The target is a response regulator transcription factor from Gallaecimonas pentaromativorans, possibly just one domain of it.

Target sequence: MSTPSLVAIVDDEAPIRAALNSLVRVLGYQAVEFDCAEAFLASAAYSHSQCQCLIVDVQMPGMSGLELLDKLKNEANPLPVIIISAHFESKTKQKPDGALCMLSKPFSAEQMIACLDEALSA

Starting antibody Fv, with each chain numbered sequentially: VH: QVQLQESGPGLVKPSETLSLTCTVSGFSISSLLWSWIRQPPGKGLEWIGYITSRGFTNFHSPLKSRVTISVDTSKNQFSLKLSSVTAADTAVYYCAKAGDYTDSSGVIVFAFAYWGQGTLVTVSS VL: DIQMTQSPSSLSASVGDRVTITCRASENIYGNLAWYQQKQGKAPKLLLYAASNLADGVPSRFSGSGSGTDYTLTISSLQPEDFATYFCQHFLDAPFTFGQGTKLEIK

The predicted pose of the binder on its target:
């Protein structure tokens, strides 16, 4: 049996990171947490491609989740990215270019499961 | 209007296997998380384990070597097997379903919102 | 594994009293805590989720608070139907352990 897929979680609010971590683990995956985009970029999860999916919040101090997405896109990094936003804007009803999914808070566990299934089944 | 009902033998001999089934109605078994929880008479609740819609399981560590949880989607049921039972396994056994909740800040949390009525299983000669 | 410790283990109170039950986790659970009420001979009933949110149909005299490792269930004015055993449970990471329970009895 292969090692469970690793999901990186980037969000500046500890309770939200913990809740996402719990959801990811209940689904049978492993999770690693980062409290900012810069911490993720300094990690082996990024530099050694150790994770198979990234969940990132849009609004964070420092580098935003959309800026992190743009960085990965400019690198042609194939890492699937799930964007989480406190707001869903009508002009972005389709996911941002380079993202696999975009979920507006509050979202259901079913919505996140669907995104994770798509990210990790390929 | 989710309903859960435990069924199975109320008496099991020592060293044999305790086997219970939870029948789910009013909801599909394909929901996220299904669990078994037990309560010895006069004592507290002990989480046994869960199975997810994707078939992943996790168990309370002392029970892990003896416990199996499985799903039969055609019957909308999930089951518990606990092998090599002793008197210490005498308890009321509950099946339960986690609901997923989102508070006003958008945090997804789980809690056991749906419980069966419970069934007493006595381990005795 | 995360251990959940409730106190007190039992409590006697009168109708109309304010009652406080505490739950301590062995490590930070980030508010991933539920409270349950269990009447004798019955299955547990969910009271609160995410530490402070009332489940549907639960009277407003029940409230929850806390963060980190320390959480509290409060019943603001005890009613005859509130005499039961109360359990906390964390949902952070398996195993999803329960506290030992607090039995609330009529004085």
């Amino acid at each position: 049996m292969s090692t469970p897929s690793l999901v990186a979680i980037v969000d500046d609010e500890a309770p939200i990171r913990a809740a996402l971590n719990s959801l990811v683990r209940v689904l049978g995956y492993q999770a690693v947490e980062f409290d900012c985009a810069e911490a993720f970029l300094a990690s082996a999860a990024y530099s050694h491609s150790q994770c198979q999916c990234l969940i990132v919040d849009v609004q964070m101090p420092g580098m935003s989740g959309l800026e992190l997405l743009d960085k990965l896109k400019n690198e042609a990094n194939p890492l699937p990215v799930i964007i989480i936003s406190a707001h869903f804007e009508s002009k972005t009803k389709q996911k941002p270019d380079g993202a696999l999914c975009m979920l507006s808070k509050p979202f259901s566990a079913e919505q996140m499961i669907a995104c994770l299934d798509e990210a990790l089944s390929a | 209007q989710v309903q859960l009902q435990e069924s199975g033998p109320g008496l099991v001999k020592p060293s044999e296997t305790l086997s219970l089934t939870c029948t789910v109605s009013g909801f599909s078994i394909s929901s996220l998380l299904w669990s078994w929880i037990r309560q010895p008479p006069g004592k507290g609740l002990e989480w046994i384990g869960y199975i997810t819609s994707r078939g992943f399981t996790n168990f309370h560590s002392p029970l892990k070597s003896r416990v199996t949880i499985s799903v039969d989607t055609s019957k909308n049921q999930f089951s518990l097997k606990l092998s090599s039972v002793t008197a210490a396994d005498t308890a009321v056994y509950y099946c339960a379903k986690a609901g997923d909740y989102t508070d006003s800040s958008g945090v997804i949390v789980f809690a056991f919102a749906y419980w069966g009525q419970g069934t007493l299983v006595t381990v005795s000669s | 594994d995360i251990q959940m410790t409730q106190s007190p283990s039992s409590l006697s109170a009168s109708v109309g009293d304010r009652v406080t039950i505490t739950c301590r986790a062995s490590e930070n659970i980030y508010g991933n805590l539920a409270w349950y009420q269990q009447k004798q001979g019955k299955a547990p009933k969910l009271l609160l989720y995410a530490a402070s949110n009332l489940a549907d149909g639960v009277p407003s005299r029940f409230s929850g608070s806390g963060s980190g490792t320390d959480y509290t269930l409060t019943i603001s004015s005890l009613q005859p139907e509130d005499f039961a055993t109360y359990f906390c449970q964390h949902f952070l990471d398996a195993p999803f352990t329960f506290g030992q329970g607090t039995k609330l009895e009529i004085k």

All structures and binding outcomes here are computed from models of the complex, and none was measured.

The first mutant combined heavy S53L and T102I, and its predicted recognition of the target improved. Position 53 made no lasting contact as serine or leucine. Heavy Ile102 lay against target Pro106 as threonine had, perhaps suiting the nonpolar ring better, and heavy Phe56 gained a contact with target Val26. This mutant became the parent sequence.

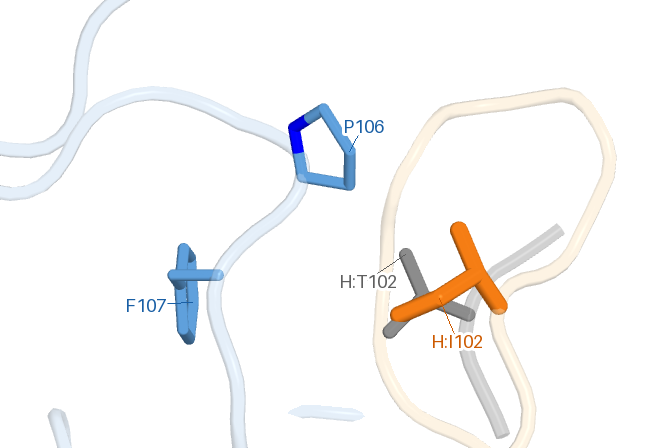
Heavy T102I beside target Pro106 and Phe107, with the old side chain gray, the new one orange and the target's residues blue. Here and below, any dashes link polar atoms that lie close in one sampled model; only those that persist from model to model count as bonds in the text.

When heavy S31A and L33S were introduced, the predicted verdict was severe impairment. No reliable complex emerged. Heavy Ser31 had made no stable contact, whereas Leu33 had rested on target Val26, so trading that hydrophobic partner for a small polar serine was the likelier cause.

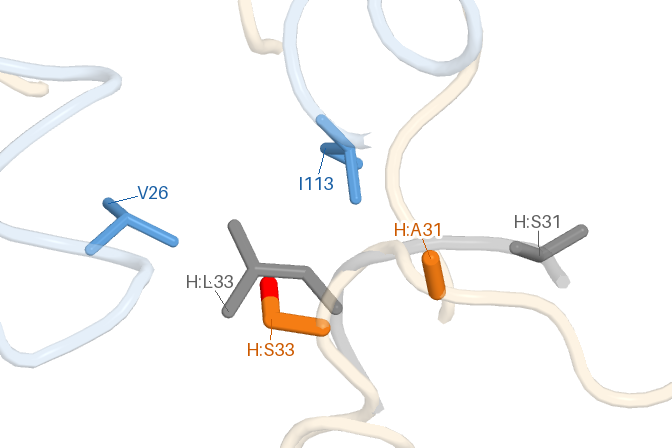
Heavy L33S and S31A laid onto the parent's pose, near target Val26 and Ile113.

The binder bearing heavy Y50L, S105A and F110Y with light Y30R fell far short of the parent sequence in the predictions. It had no dependable pose. Heavy Tyr50 had packed against target Val26 and hydrogen-bonded to its backbone, which a leucine side chain cannot do. Heavy Phe110 had covered target Leu23, and light Tyr30 had lain across Ala14, Pro15 and Ala18. Bringing a hydroxyl and a charge to these nonpolar surfaces may have added to the cost.

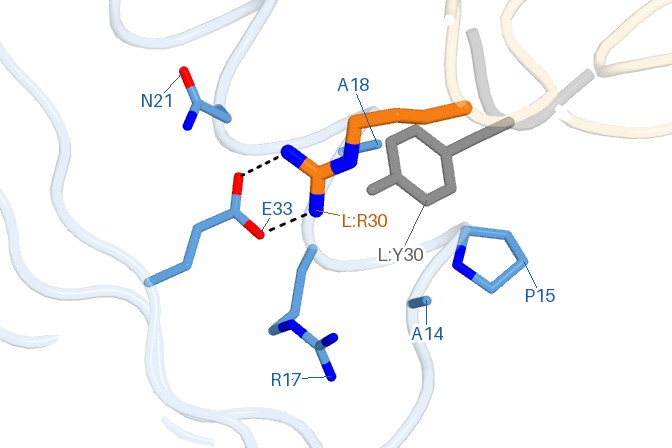
Light Y30R near target Ala14, Pro15 and Ala18.

After heavy R54Y and light D93Q, the expected affinity was much lower. Heavy Arg54 had formed a salt bridge with target Asp117, while light Asp93 had only grazed target Arg25. Both mutations removed a charge facing its opposite, a plausible problem, though the mutant could not be placed reliably enough to check.

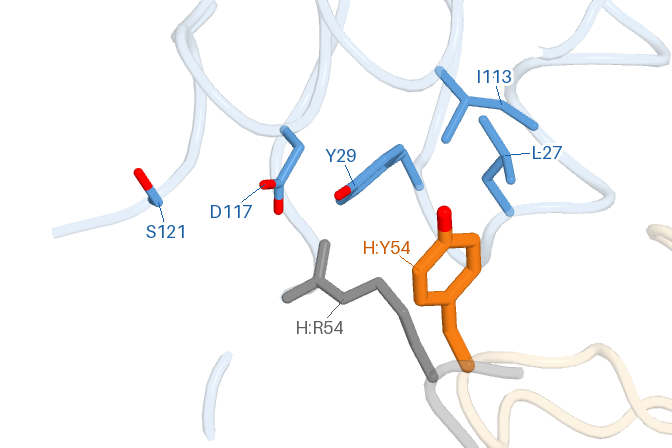
Heavy R54Y near target Leu27, Tyr29 and Asp117.

With heavy I108P alone, modelled recognition improved greatly. Proline touched the same target residues as isoleucine: Phe107, Ser108 and Ala109. The differences lay around it. Heavy Gly106 gained a backbone-to-backbone hydrogen bond with target Phe107, heavy Ile102 reached that residue too, and the backbone of heavy Ser31 bonded to target Glu110. Heavy Val107 let go of target Ile16 and Ala19. Proline restricts the backbone, and it probably held CDR-H3 in a shape that matched the target's loop. This became the new parent sequence.

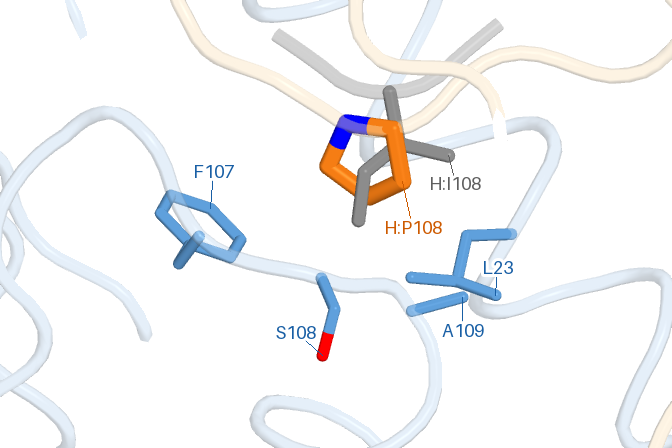
Heavy I108P against target Phe107, Ser108 and Ala109.

Introducing heavy Y50I, T52Y, P108Y and F110L brought a large predicted impairment. The models settled on no convincing complex. These mutations removed the new proline, the hydrogen bond from Tyr50 to target Val26, and the Phe110 ring that had spanned target Ser22, Leu23 and Val26. They also put a bulky residue at position 52, beside Val26. Any of these could have been responsible.

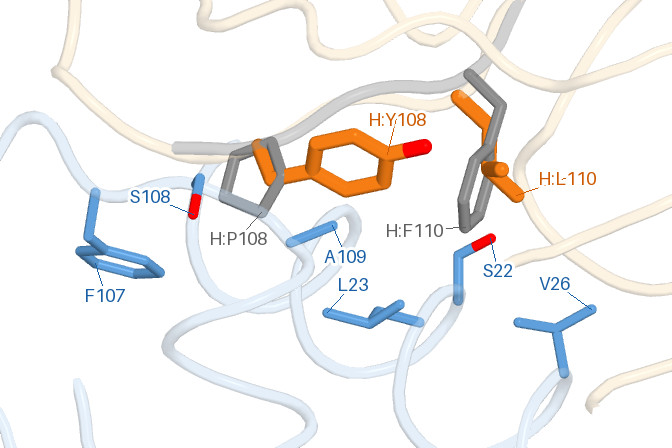
Heavy P108Y and F110L near target Ser22, Leu23, Val26 and Phe107 to Ala109.

The mutant carrying heavy T52N, Y101F and S105Y with light F91L was predicted to outperform the parent sequence. Heavy Asn52 hydrogen-bonded to the backbone of target Val26, which threonine had only brushed, while Tyr50 gave up its own bond there. Heavy Tyr105 covered target Pro15 as well as Ile16, and aromatic rings often stack well on proline. Heavy position 101 stayed out of contact.

There were losses too: light Leu91 no longer made a backbone hydrogen bond to target Ser22, heavy Leu33 left Val26 as Leu32 reached it, and heavy Ser31 lost its bond to Glu110. No single mutation could be credited, and all four were carried forward in the parent sequence.

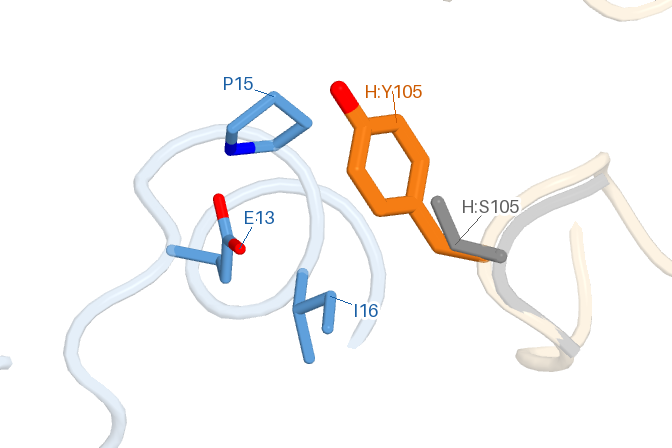
Heavy S105Y near target Glu13, Pro15 and Ile16.

After heavy F56M, Y105W, G106D and P108L, the computed affinity was lower. Met56 kept the contact with target Gly28, and Trp105 extended to Glu13. However, Asp106 leaned on target Lys105 and Pro106 without glycine's backbone bond to Phe107, and Leu108 shifted from Phe107 and Ser108 toward Leu23. The added reach apparently did not repay the looser fit along the target's loop.

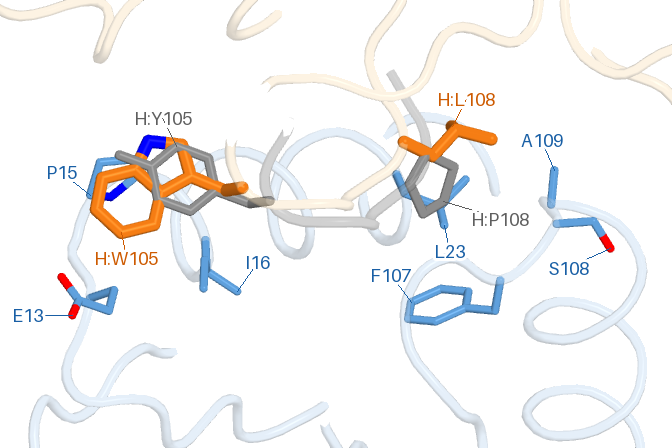
Heavy Y105W and P108L near target Glu13, Pro15, Ile16, Leu23 and Ala109.

With heavy R54Y, G106W and P108M plus light D93E, predicted recognition deteriorated. Heavy Tyr54 touched target Leu27 and hydrogen-bonded to Asp117, but could not form a salt bridge. Heavy Trp106 sat on target Pro106 and lost the bond to Phe107, while Met108 reached Leu23 and left Ser108. Light Asp93 had formed a salt bridge with target Arg25 in the parent sequence, yet glutamate made no lasting contact, suggesting that length mattered as well as charge.

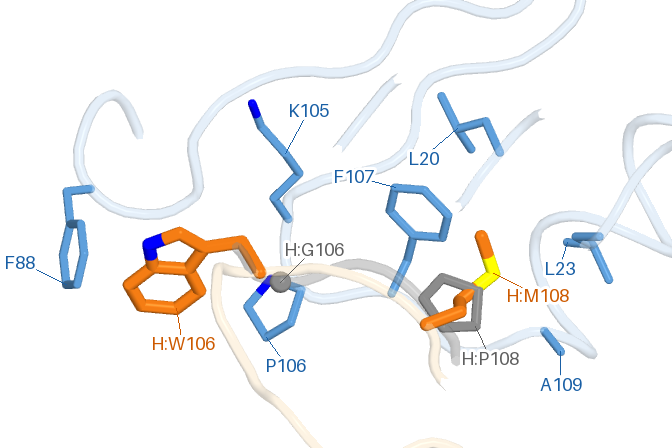
Heavy P108M and G106W near target Leu23, Pro106, Phe107 and Ala109.

For heavy L53F, F56Y, I102Y and G106A, the modelled verdict was impairment. Phe53 settled on target Ile113, Tyr56 stayed on Gly28, and Tyr102 added Ser108 to its contacts. Ala106 touched target Lys105 and Pro106, but the backbone bond to Phe107 disappeared, even with heavy Pro108 in place. The loop may have needed a conformation that glycine adopts more easily than other residues.

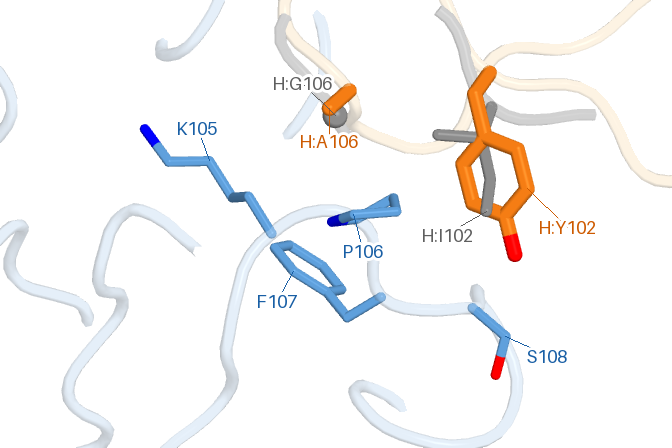
Heavy I102Y and G106A beside the target loop from Lys105 to Ser108.

The binder bearing heavy F56I, P108M and F110L with light Y30I was predicted to perform far below the parent sequence. Heavy Ile56 and light Ile30 kept their predecessors' contacts, with Ile30 adding target Pro15. Heavy Leu110, though, only skimmed target Val26 and left Ser22 and Leu23. Heavy Met108 moved off target Phe107 and Ser108, and the Gly106 hydrogen bond vanished although glycine remained, supporting the idea that proline organized the loop.

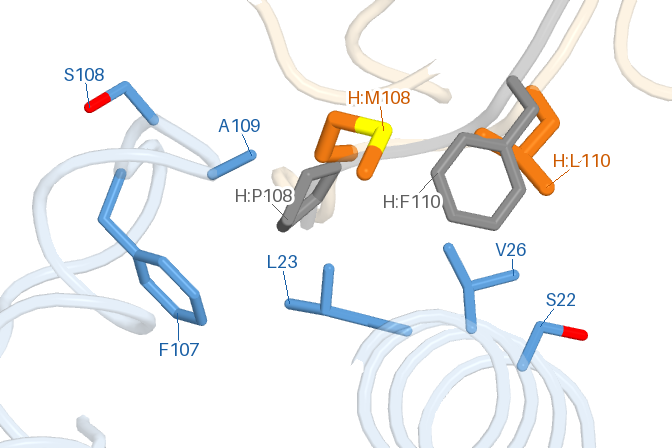
Heavy P108M and F110L near target Ser22, Leu23, Val26 and Ala109.

After heavy L32Y, I102L and D103V with light D93Q, the predicted affinity dropped sharply. Heavy Tyr32 kept target Ile113 but exchanged Val26 and Leu27 for Leu23 and Ala109. Heavy Phe110 lost Ser22 and Leu23, perhaps crowded out by the new ring. Heavy Leu102 lost target Phe107, Val103 made no stable contact, and neutral light Gln93 gave up the salt bridge to Arg25.

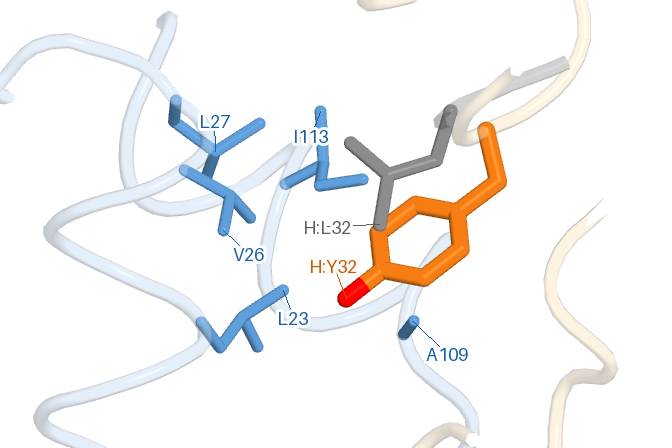
Heavy L32Y among target Leu23, Val26, Leu27, Ala109 and Ile113.

With heavy Y50K, L53V, Y105K and F110H, modelled recognition deteriorated badly. New polar contacts did form: Lys50 bonded to the backbone of target Val26, Lys105 paired with Glu13, and His110 bonded to Ser22. But the same positions lost their packing on Val26, Pro15 and Leu23, respectively, and Val53 was out of contact. Polar groups must shed water to bind, and here they seemed a poor trade for aromatic cover of nonpolar surface.

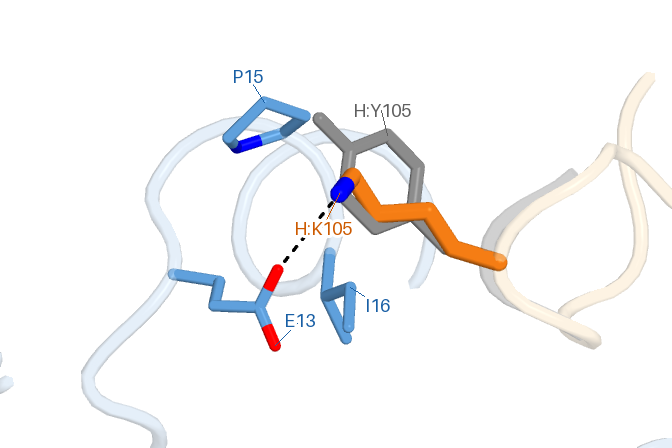
Heavy Y105K near target Glu13, Pro15 and Ile16.

When heavy F56G and light L91F were introduced, the predicted verdict was little change. Glycine gave up the contact with target Gly28. Light Phe91 regained its backbone bond to target Ser22 as light Leu92 lost its own, and light Phe96 touched Val26. Either the heavy Phe56 ring contributed little or gains elsewhere offset its loss. The parent sequence was kept.

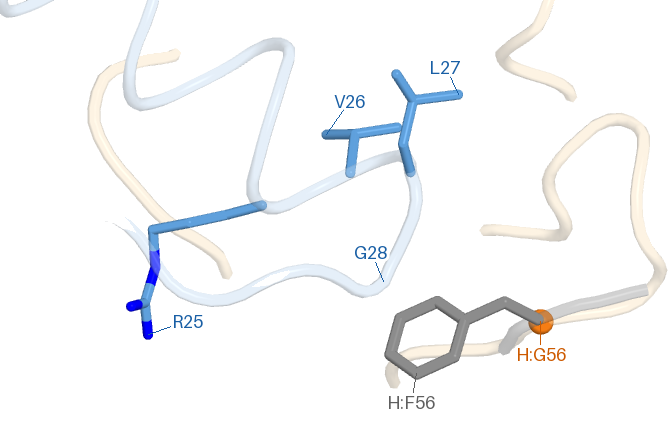
Heavy F56G near target Val26, Leu27 and Gly28.

The mutant with heavy I102T and P108I plus light L91F and D93S greatly underperformed the parent sequence in the models. Heavy Thr102 only grazed target Pro106 and Phe107. Heavy Ile108 kept all of proline's contacts and added Leu23, yet the Gly106 bond to Phe107 was gone, mirroring the earlier I108P result. Light Phe91 bonded to target Ser22, but Ser93 lost the salt bridge to Arg25.

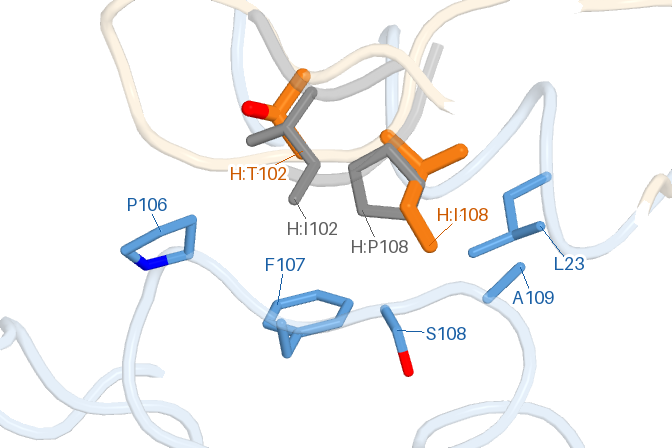
Heavy P108I and I102T near target Leu23 and Pro106 to Ala109.

The best design was therefore the seventh mutant, which had accumulated heavy T52N, S53L, Y101F, T102I, S105Y and I108P and light F91L. Its interface was modelled with confidence, and it was predicted to bind far better than the starting antibody.

Its sequence: VH: QVQLQESGPGLVKPSETLSLTCTVSGFSISSLLWSWIRQPPGKGLEWIGYINLRGFTNFHSPLKSRVTISVDTSKNQFSLKLSSVTAADTAVYYCAKAGDFIDSYGVPVFAFAYWGQGTLVTVSS VL: DIQMTQSPSSLSASVGDRVTITCRASENIYGNLAWYQQKQGKAPKLLLYAASNLADGVPSRFSGSGSGTDYTLTISSLQPEDFATYFCQHLLDAPFTFGQGTKLEIK

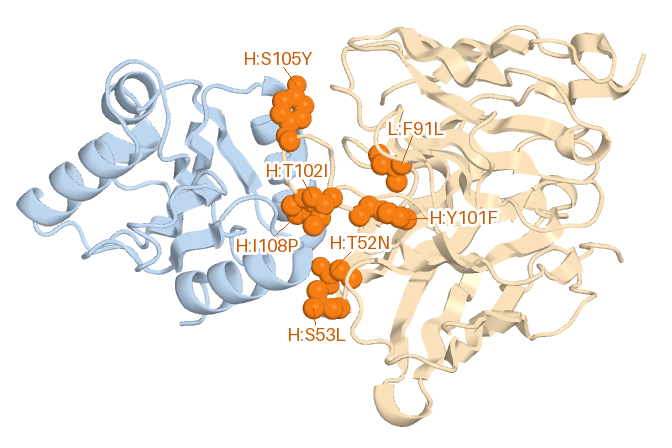
The whole final complex, with the target pale blue, the binder pale orange and side chains that differ from the start as orange spheres.

Above all, the predictions favored a CDR-H3 shaped to fit the target's loop from Lys105 to Ala109. That meant proline at heavy 108, the only mutation tested alone, with glycine at 106 bonding to the backbone of target Phe107 and nonpolar Ile102 alongside.

On the target's helices, they favored mostly hydrophobic cover: heavy Phe110 over Ser22, Leu23 and Val26, heavy Leu32 and Tyr50 around Val26, heavy Tyr105 on Pro15 and Ile16, and light Tyr30 on Ala14 and Ala18. Polar groups were favored where they had a well-placed partner, as with heavy Asn52 at the Val26 backbone, heavy Arg54 at Asp117 and light Asp93 at Arg25.

The predictions argued against replacing heavy Gly106, Pro108, Tyr50 or Phe110, giving up either salt bridge, or exchanging nonpolar packing for polar contacts. These warnings came from combined mutations, so each position's share remained uncertain. Larger side chains often touched more of the target without helping predicted binding, especially when the loop's backbone hydrogen bond was lost.